# Redesigning a minibinder for a DUF1508 protein

The surface this binder covers is a stretch of beta strands and their flanking loops on a bacterial DUF1508 domain-containing protein. One side presents a tyrosine and two arginines, while the other offers a methionine among small polar and charged residues. The 82-residue binder lies across it, mainly using helices 2 and 4.

Target sequence: MAGKFELYTDKAGEFRFRLKAGNGEIILASEGYKQKASAENGIASVQKNAPEDARYERKETKSGKHMFNLKATNGQVIGTSESYESTSGRDNGIESVKKNAPDARIEDLT

Starting binder: MEKLAFALFKKMTVEEQLDFIELSVDLINEPNEETIERLREILKEAGFDASKEEALELAEVGHDGMREFFAIYDKLLAKLEQ

The predicted pose of the binder on its target:
């Protein structure tokens, strides 16, 4: 089972992507991009940066749960995780992104 | 607040449900007035006239339950395609 990116248009007309693991679980969500090419570059940036542990910002939510952001080399957040009940769950999520992102196919739903 | 979020989510259209998830995630990283107001409008149409503070609390719940919200959204989308 291989992970995939889903590229789509949101209600406001902006372009977004989400990364799904092979089991269909969403493991990263993007921000909205005003241009489709920018979202496509965002996907490529996730694929390039996902293997690098230094690109992951580990943080806590206001409610005290755990999350991470994946960042590009310039510090821009290019993907945001779900919330996790534990740091080990969050770290497993990071490993899932590392595993699924580099070779994931792109499903263009726009 | 968690029960309220899921109850409101199920009253939303499929398009509004995705928007709720997306705006919730956007607000976790960088709150801004435009995004807060877009979320408040969705909540109001689902039956809850949220204050700015209530909308931010619901966004926290939306992010906390992102996996569950996406799972509900995917199920509803599959029903519409039948």
């Amino acid at each position: 089972m291989a992970g995939k990116f889903e590229l789509y248009t949101d209600k406001a007309g902006e372009f977004r992507f989400r990364l799904k693991a092979g089991n269909g679980e969403i493991i990263l969500a993007s921000e909205g991009y005003k241009q489709k090419a920018s979202a496509e570059n965002g996907i490529a940036s996730v694929q390039k940066n996902a293997p690098e542990d230094a690109r992951y910002e580990r943080k806590e939510t206001k409610s005290g749960k755990h999350m991470f952001n994946l960042k590009a080399t310039n510090g821009q957040v290019i993907g945001t995780s779900e919330s996790y009940e534990s740091t080990s769950g969050r770290d497993n999520g990071i490993e899932s992104v590392k595993k699924n992102a580099p070779d994931a196919r792109i499903e263009d739903l726009t | 607040m968690e029960k309220l979020a899921f109850a409101l989510f199920k009253k939303m259209t499929v398009e509004e449900q995705l928007d709720f998830i997306e705006l919730s995630v956007d607000l976790i990283n960088e709150p801004n007035e435009e995004t807060i107001e877009r979320l408040r409008e969705i909540l109001k149409e689902a039956g809850f006239d949220a204050s700015k503070e209530e909308a931010l609390e619901l966004a926290e719940v939306g992010h906390d339950g992102m996996r569950e919200f996406f799972a509900i959204y995917d199920k509803l989308l599959a029903k519409l395609e039948q």

All structures and outcomes here are computed, not measured, with each effect judged by comparing predicted interfaces. Replacements are always in the binder, and each round starts from the running best.

## Round 1: D19E and I28E

What do two new glutamates do for helix 2?

Prediction: The variant ties with the start in silico and is set aside. Position 19 still rests against target K11. E28 keeps isoleucine's contact with target M67 and adds hydrogen bonds to target K62, for no net benefit.

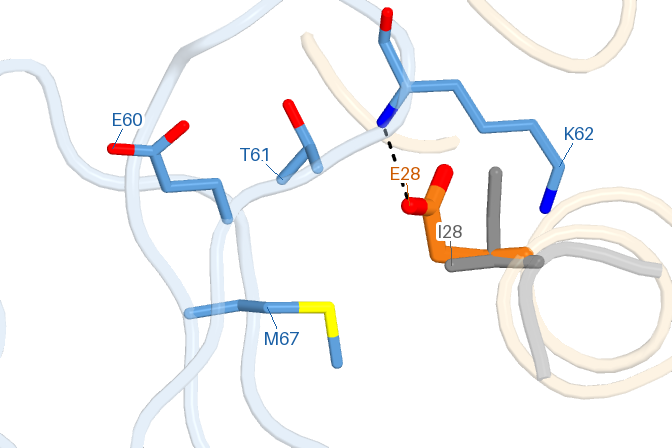
I28E near target T61, K62 and M67, with the old side chain gray, the new one orange and target residues blue. Throughout, dashed lines are the polar contacts of just the one model drawn; only those that persist from model to model count as bonds in the text.

## Round 2: L18Y and D64N

How does a larger residue on helix 2 fare alongside a neutral amide on helix 4?

Prediction: The pair underperforms in silico. L18 sits against target Y8, whereas tyrosine hydrogen-bonds to target R18 instead. N64 preserves the bond to target S83, so the lost leucine packing may be the cost.

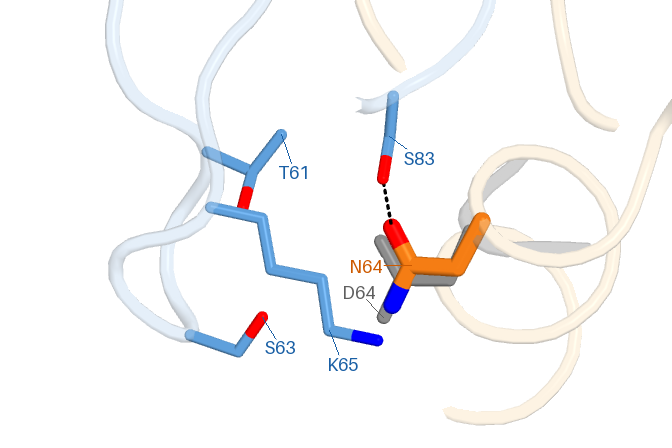
D64N among target T61, S63, K65 and S83.

## Round 3: I28F and F70E

What if helix 2 gains an aromatic ring and helix 4 loses one?

Prediction: This design underperforms badly, with no reliable placement on the target. Originally, I28 touches target M67, and F70 lies against target R18 and I26. Glutamate probably replaces that nonpolar surface poorly, though extra bulk at 28 could also interfere.

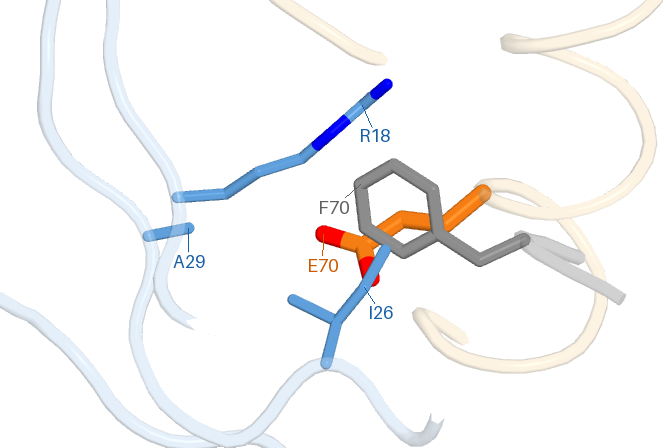
F70E with target R18, I26 and A29.

## Round 4: D19N and E22R

What happens when helix 2 becomes more positive?

Prediction: It underperforms by a wide margin, and no dependable complex emerges. D19 ordinarily touches target K11, while E22 hydrogen-bonds to target Y8 and forms a salt bridge with target R16. Arginine at 22 would plausibly turn that attraction into repulsion.

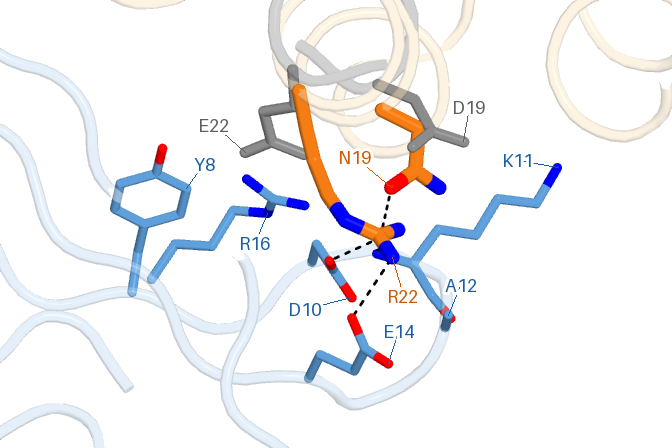
E22R and D19N beside target Y8, D10, K11 and R16.

## Round 5: E22R and R38P

How does the same arginine fare with a proline in helix 3?

Prediction: Again the variant heavily underperforms in silico, its position unresolved. R38 only grazes target A12, but proline can disrupt a helix. E22R is the shared suspect in both rounds, although neither isolates it.

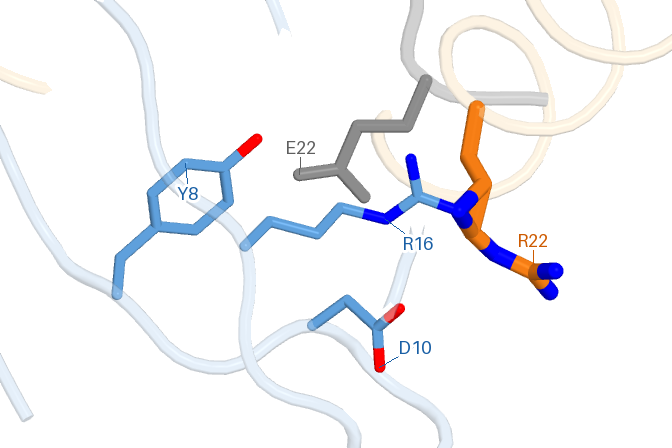
E22R with target Y8, D10 and R16.

## Round 6: E34K and Y73F

Does reversing a charge on helix 3 and removing a hydroxyl from helix 4 matter?

Prediction: Performance is essentially unchanged, and the start remains the running best. Position 34 has no lasting target contact, and either ring at 73 merely brushes target R18.

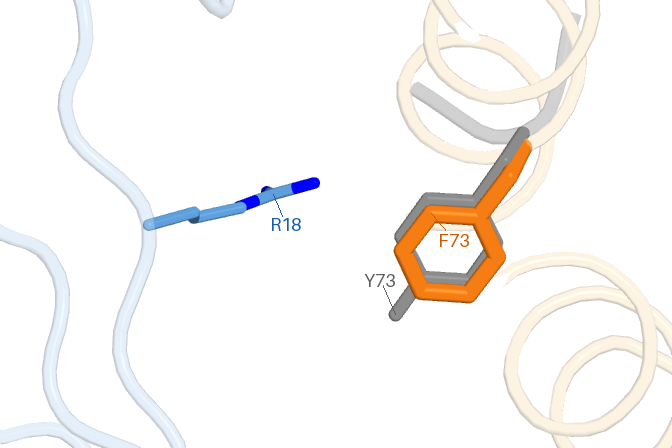
Y73F near target R18.

## Round 7: E22H and D64S

What comes of exchanging two acids for histidine and serine?

Prediction: The pair strongly outperforms the start in silico and becomes the running best. H22 gives up the salt bridge but hydrogen-bonds to, and packs against, both target Y8 and R16. It also removes a negative charge beside target D10, which may ease repulsion. On helix 4, S64 keeps the bond to target S83 and adds one to target K65. Either replacement, or both, could account for the gain.

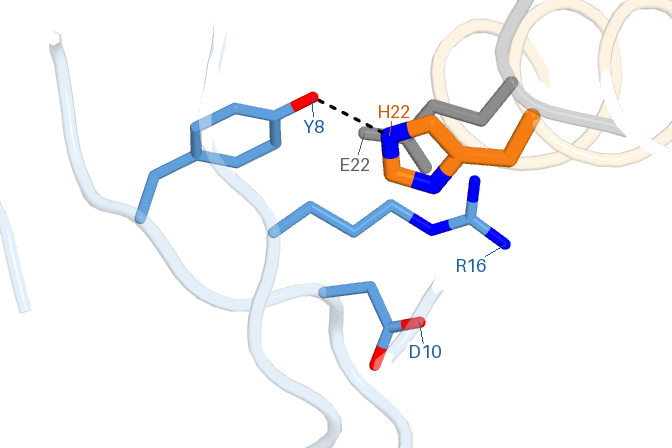
E22H beside target Y8, D10 and R16.

## Round 8: L18H and H63F

What if position 18 becomes more polar and 63 less so?

Prediction: The result falls far short of the running best. Like leucine, H18 contacts target Y8 and D10. F63 touches more of the target but cannot make histidine's hydrogen bond to the backbone of target S81, and neighboring S64 loses both its bonds. The extra packing seems poor compensation.

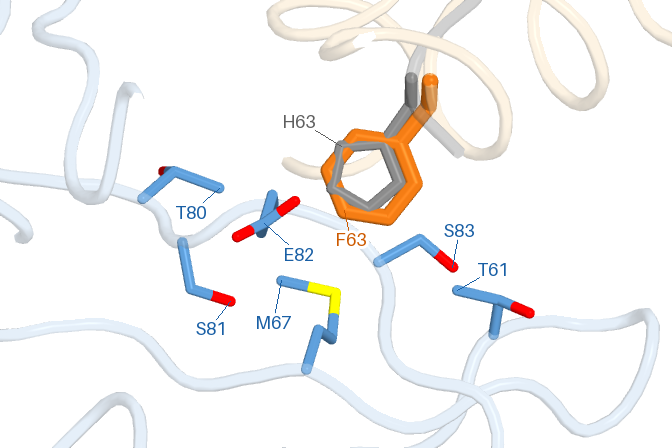
H63F amid target T61, M67 and T80 through S83.

## Round 9: E15Y and L18V

How does helix 2 respond to a tyrosine and a valine?

Prediction: The design underperforms sharply in silico. Y15 scarcely reaches target K11, which glutamate rests against, and the shorter V18 keeps target Y8 but loses target D10. Contacts from binder S64 and M66 also drop away, suggesting a broader shift in fit.

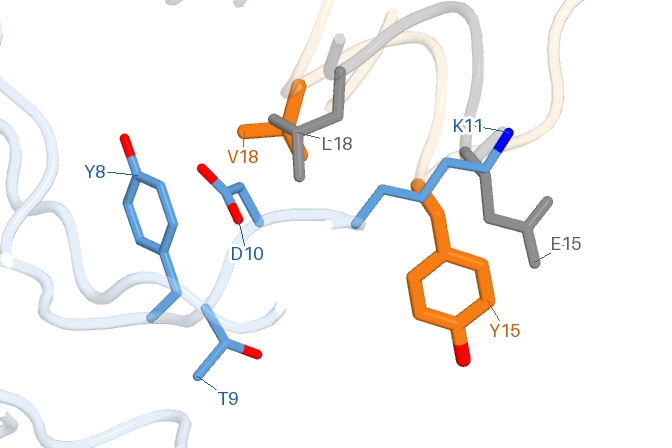
L18V and E15Y along target Y8 through K11.

## Round 10: E15W and F70M

What do a bulky tryptophan and a flexible methionine bring?

Prediction: Together they underperform substantially. W15 touches target D10 as well as K11, and M70 retains phenylalanine's partners, so their own contacts explain little. Losses elsewhere, including the bond from S64 to target S83, may contribute.

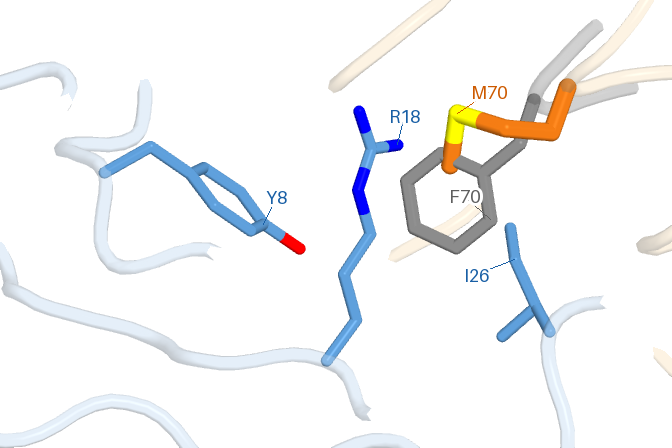
F70M near target Y8, R18 and I26.

## Round 11: M66K and R67Y

What follows from moving a positive charge along helix 4 and adding a tyrosine?

Prediction: The variant greatly underperforms and finds no convincing binding arrangement. In the running best, M66 nestles against target A29, S81 and E82, while R67 forms salt bridges with target E25 and E82. Burying lysine's charge or accommodating tyrosine's ring could be the obstacle.

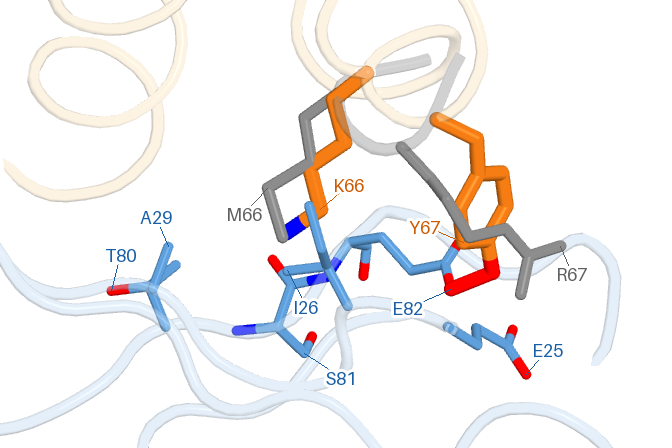
R67Y and M66K with target E25, I26, A29, S81 and E82.

## Round 12: K75E and A78K

Does rearranging charge near the end of helix 4 make a difference?

Prediction: The designs come out level in silico, so the running best stands. Neither position steadily engages the target before or after replacement.

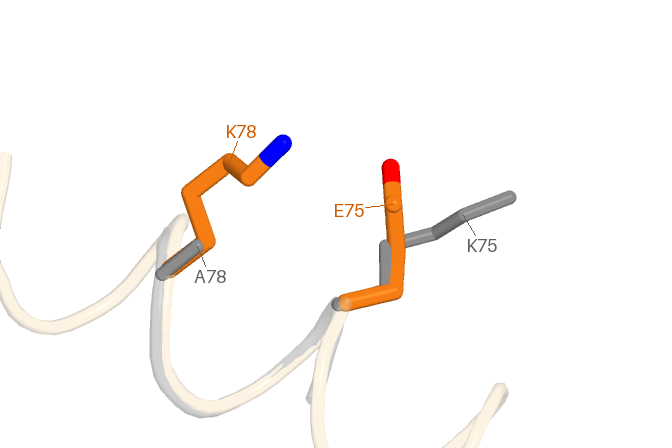
K75E and A78K, with no target residue close enough to draw.

## Round 13: H22D and D26Q

What if the aspartate moves one turn along helix 2?

Prediction: This arrangement underperforms by a large margin. D22 takes over the salt bridge to target R16, leaving Q26 with a hydrogen bond to it. Since D22 still bonds to target Y8, the loss may reflect the missing histidine ring, the missing charge at 26, or both.

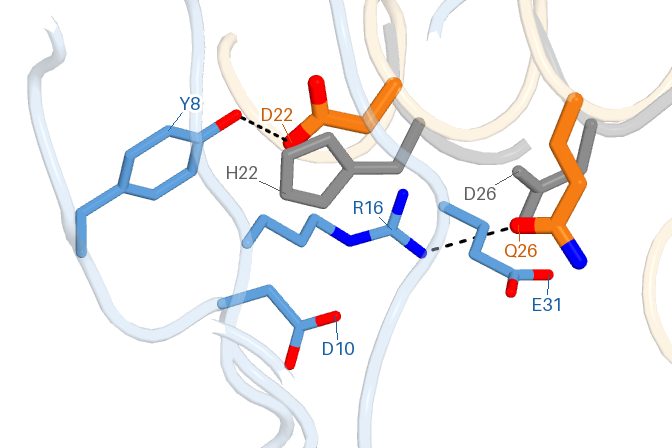
H22D and D26Q near target Y8, D10, R16 and E31.

## Round 14: E15D and V25I

How does one carbon fewer at 15 combine with one more at 25?

Prediction: The pair outperforms the running best in silico, and both replacements carry forward. These helix 2 positions keep their partners, with D15 against target K11 and I25 against target T80. Isoleucine may fill the space more snugly, but the unchanged contacts leave the cause open.

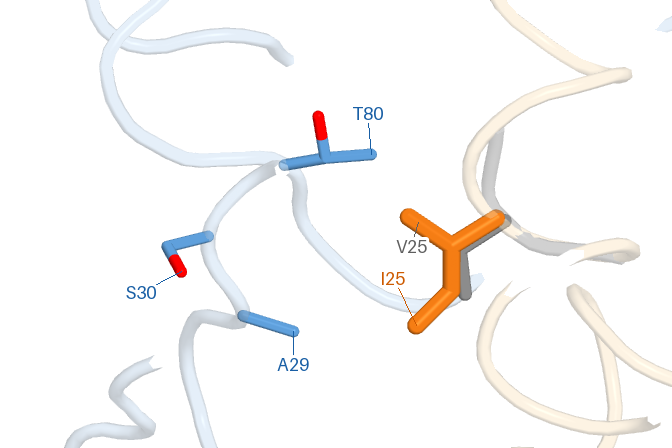
V25I beside target A29, S30 and T80.

## Round 15: P31E and R67S

What do an acidic loop residue and a smaller helix 4 residue change?

Prediction: The variant roughly matches the running best and is not kept. S67 trades arginine's salt bridges for a hydrogen bond to the backbone of target I26. Unlike proline, E31 engages target K62 through a salt bridge, possibly offsetting a loss.

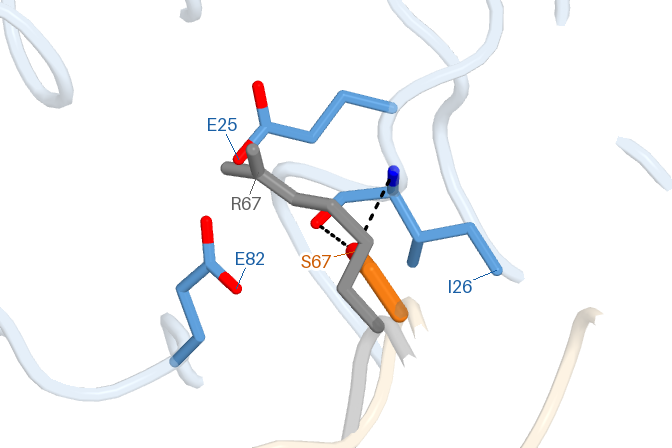
R67S with target E25, I26 and E82.

## Round 16: H22F and D26F

How do two phenylalanines fare on helix 2?

Prediction: They underperform severely in silico, leaving the binder's placement uncertain. Phenylalanine can supply neither the hydrogen bonds of H22 nor the salt bridge of D26, suggesting that target R16 needs polar partners.

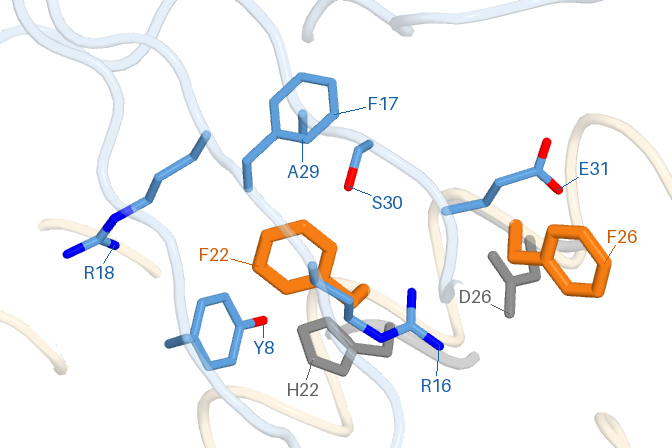
H22F and D26F near target Y8, R16, R18 and E31.

## Round 17: S64D and R67A

What happens when aspartate returns to 64 and position 67 shrinks to alanine?

Prediction: It is about a draw, and the running best is retained. D64 bonds to target S83 and touches target K65 without serine's bond to it, while A67 gives up both salt bridges. Those bridges appear dispensable, and the tolerated aspartate hints that H22 matters more than S64 in round 7.

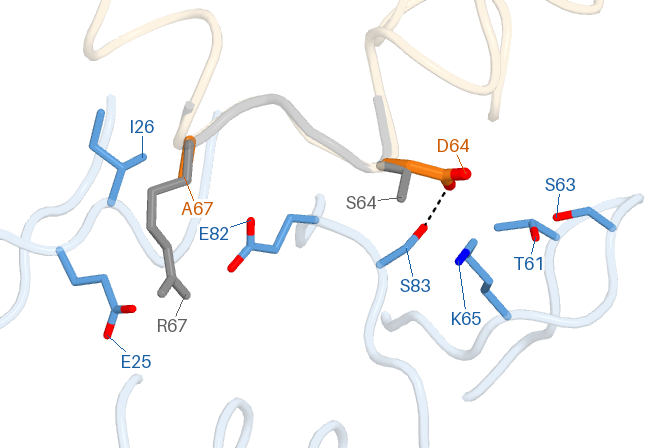
S64D and R67A with target E25, I26, K65, E82 and S83.

## Round 18: L18M and H63F

How does phenylalanine at 63 fare with methionine at 18?

Prediction: The combination markedly underperforms in silico. M18 preserves leucine's contacts, but F63 again forfeits the bond to the backbone of target S81. Bonds from N29 to target K59 and from S64 to target K65 also vanish. As in round 8, H63F is the likely but unproven cause.

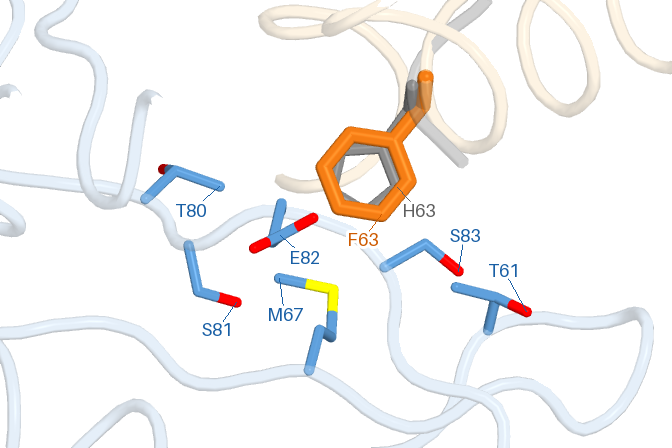
H63F surrounded by target T61, M67 and T80 through S83.

## The resulting design: E15D, E22H, V25I and D64S

The overall best comes from round 14. It far outperforms the start in silico, and its interface is confidently predicted.

Final binder: MEKLAFALFKKMTVDEQLDFIHLSIDLINEPNEETIERLREILKEAGFDASKEEALELAEVGHSGMREFFAIYDKLLAKLEQ

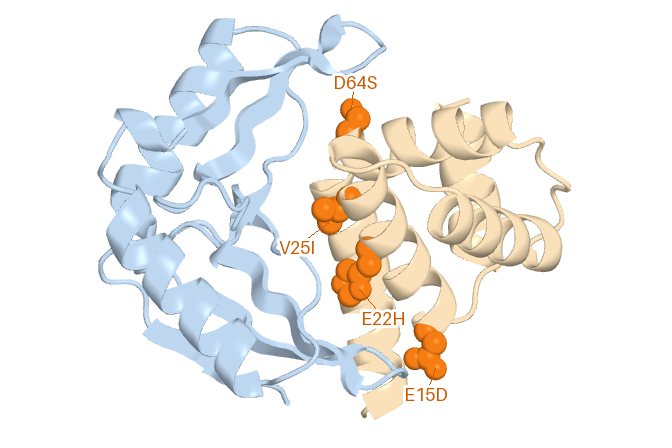
The final complex, with the target pale blue, the binder pale orange and the replaced side chains as orange spheres.

## What this target wants from a binder

On helix 2, the predictions favor a hydrogen-bonding histidine at 22 facing target Y8 and R16, backed by an acid at 26. Moderately sized nonpolar residues, L18, I25 and I28, cover target Y8, T80 and M67, respectively. A short acid at 15 meets target K11, and the amide of N29 bonds to target K59, N69 and T80.

On helix 4, they favor histidine at 63 for the backbone of target S81 and a small polar residue at 64 for target S83. M66 and F70 supply nonpolar packing, while E60 and D74 add polar contacts on either side. Position 67 tolerates small residues.

Because all replacements come in pairs, individual preferences remain inferences. The predictions argue against arginine at 22, phenylalanines at 22 and 26 or at 63, large aromatics at 15, and replacing L18, M66 or F70.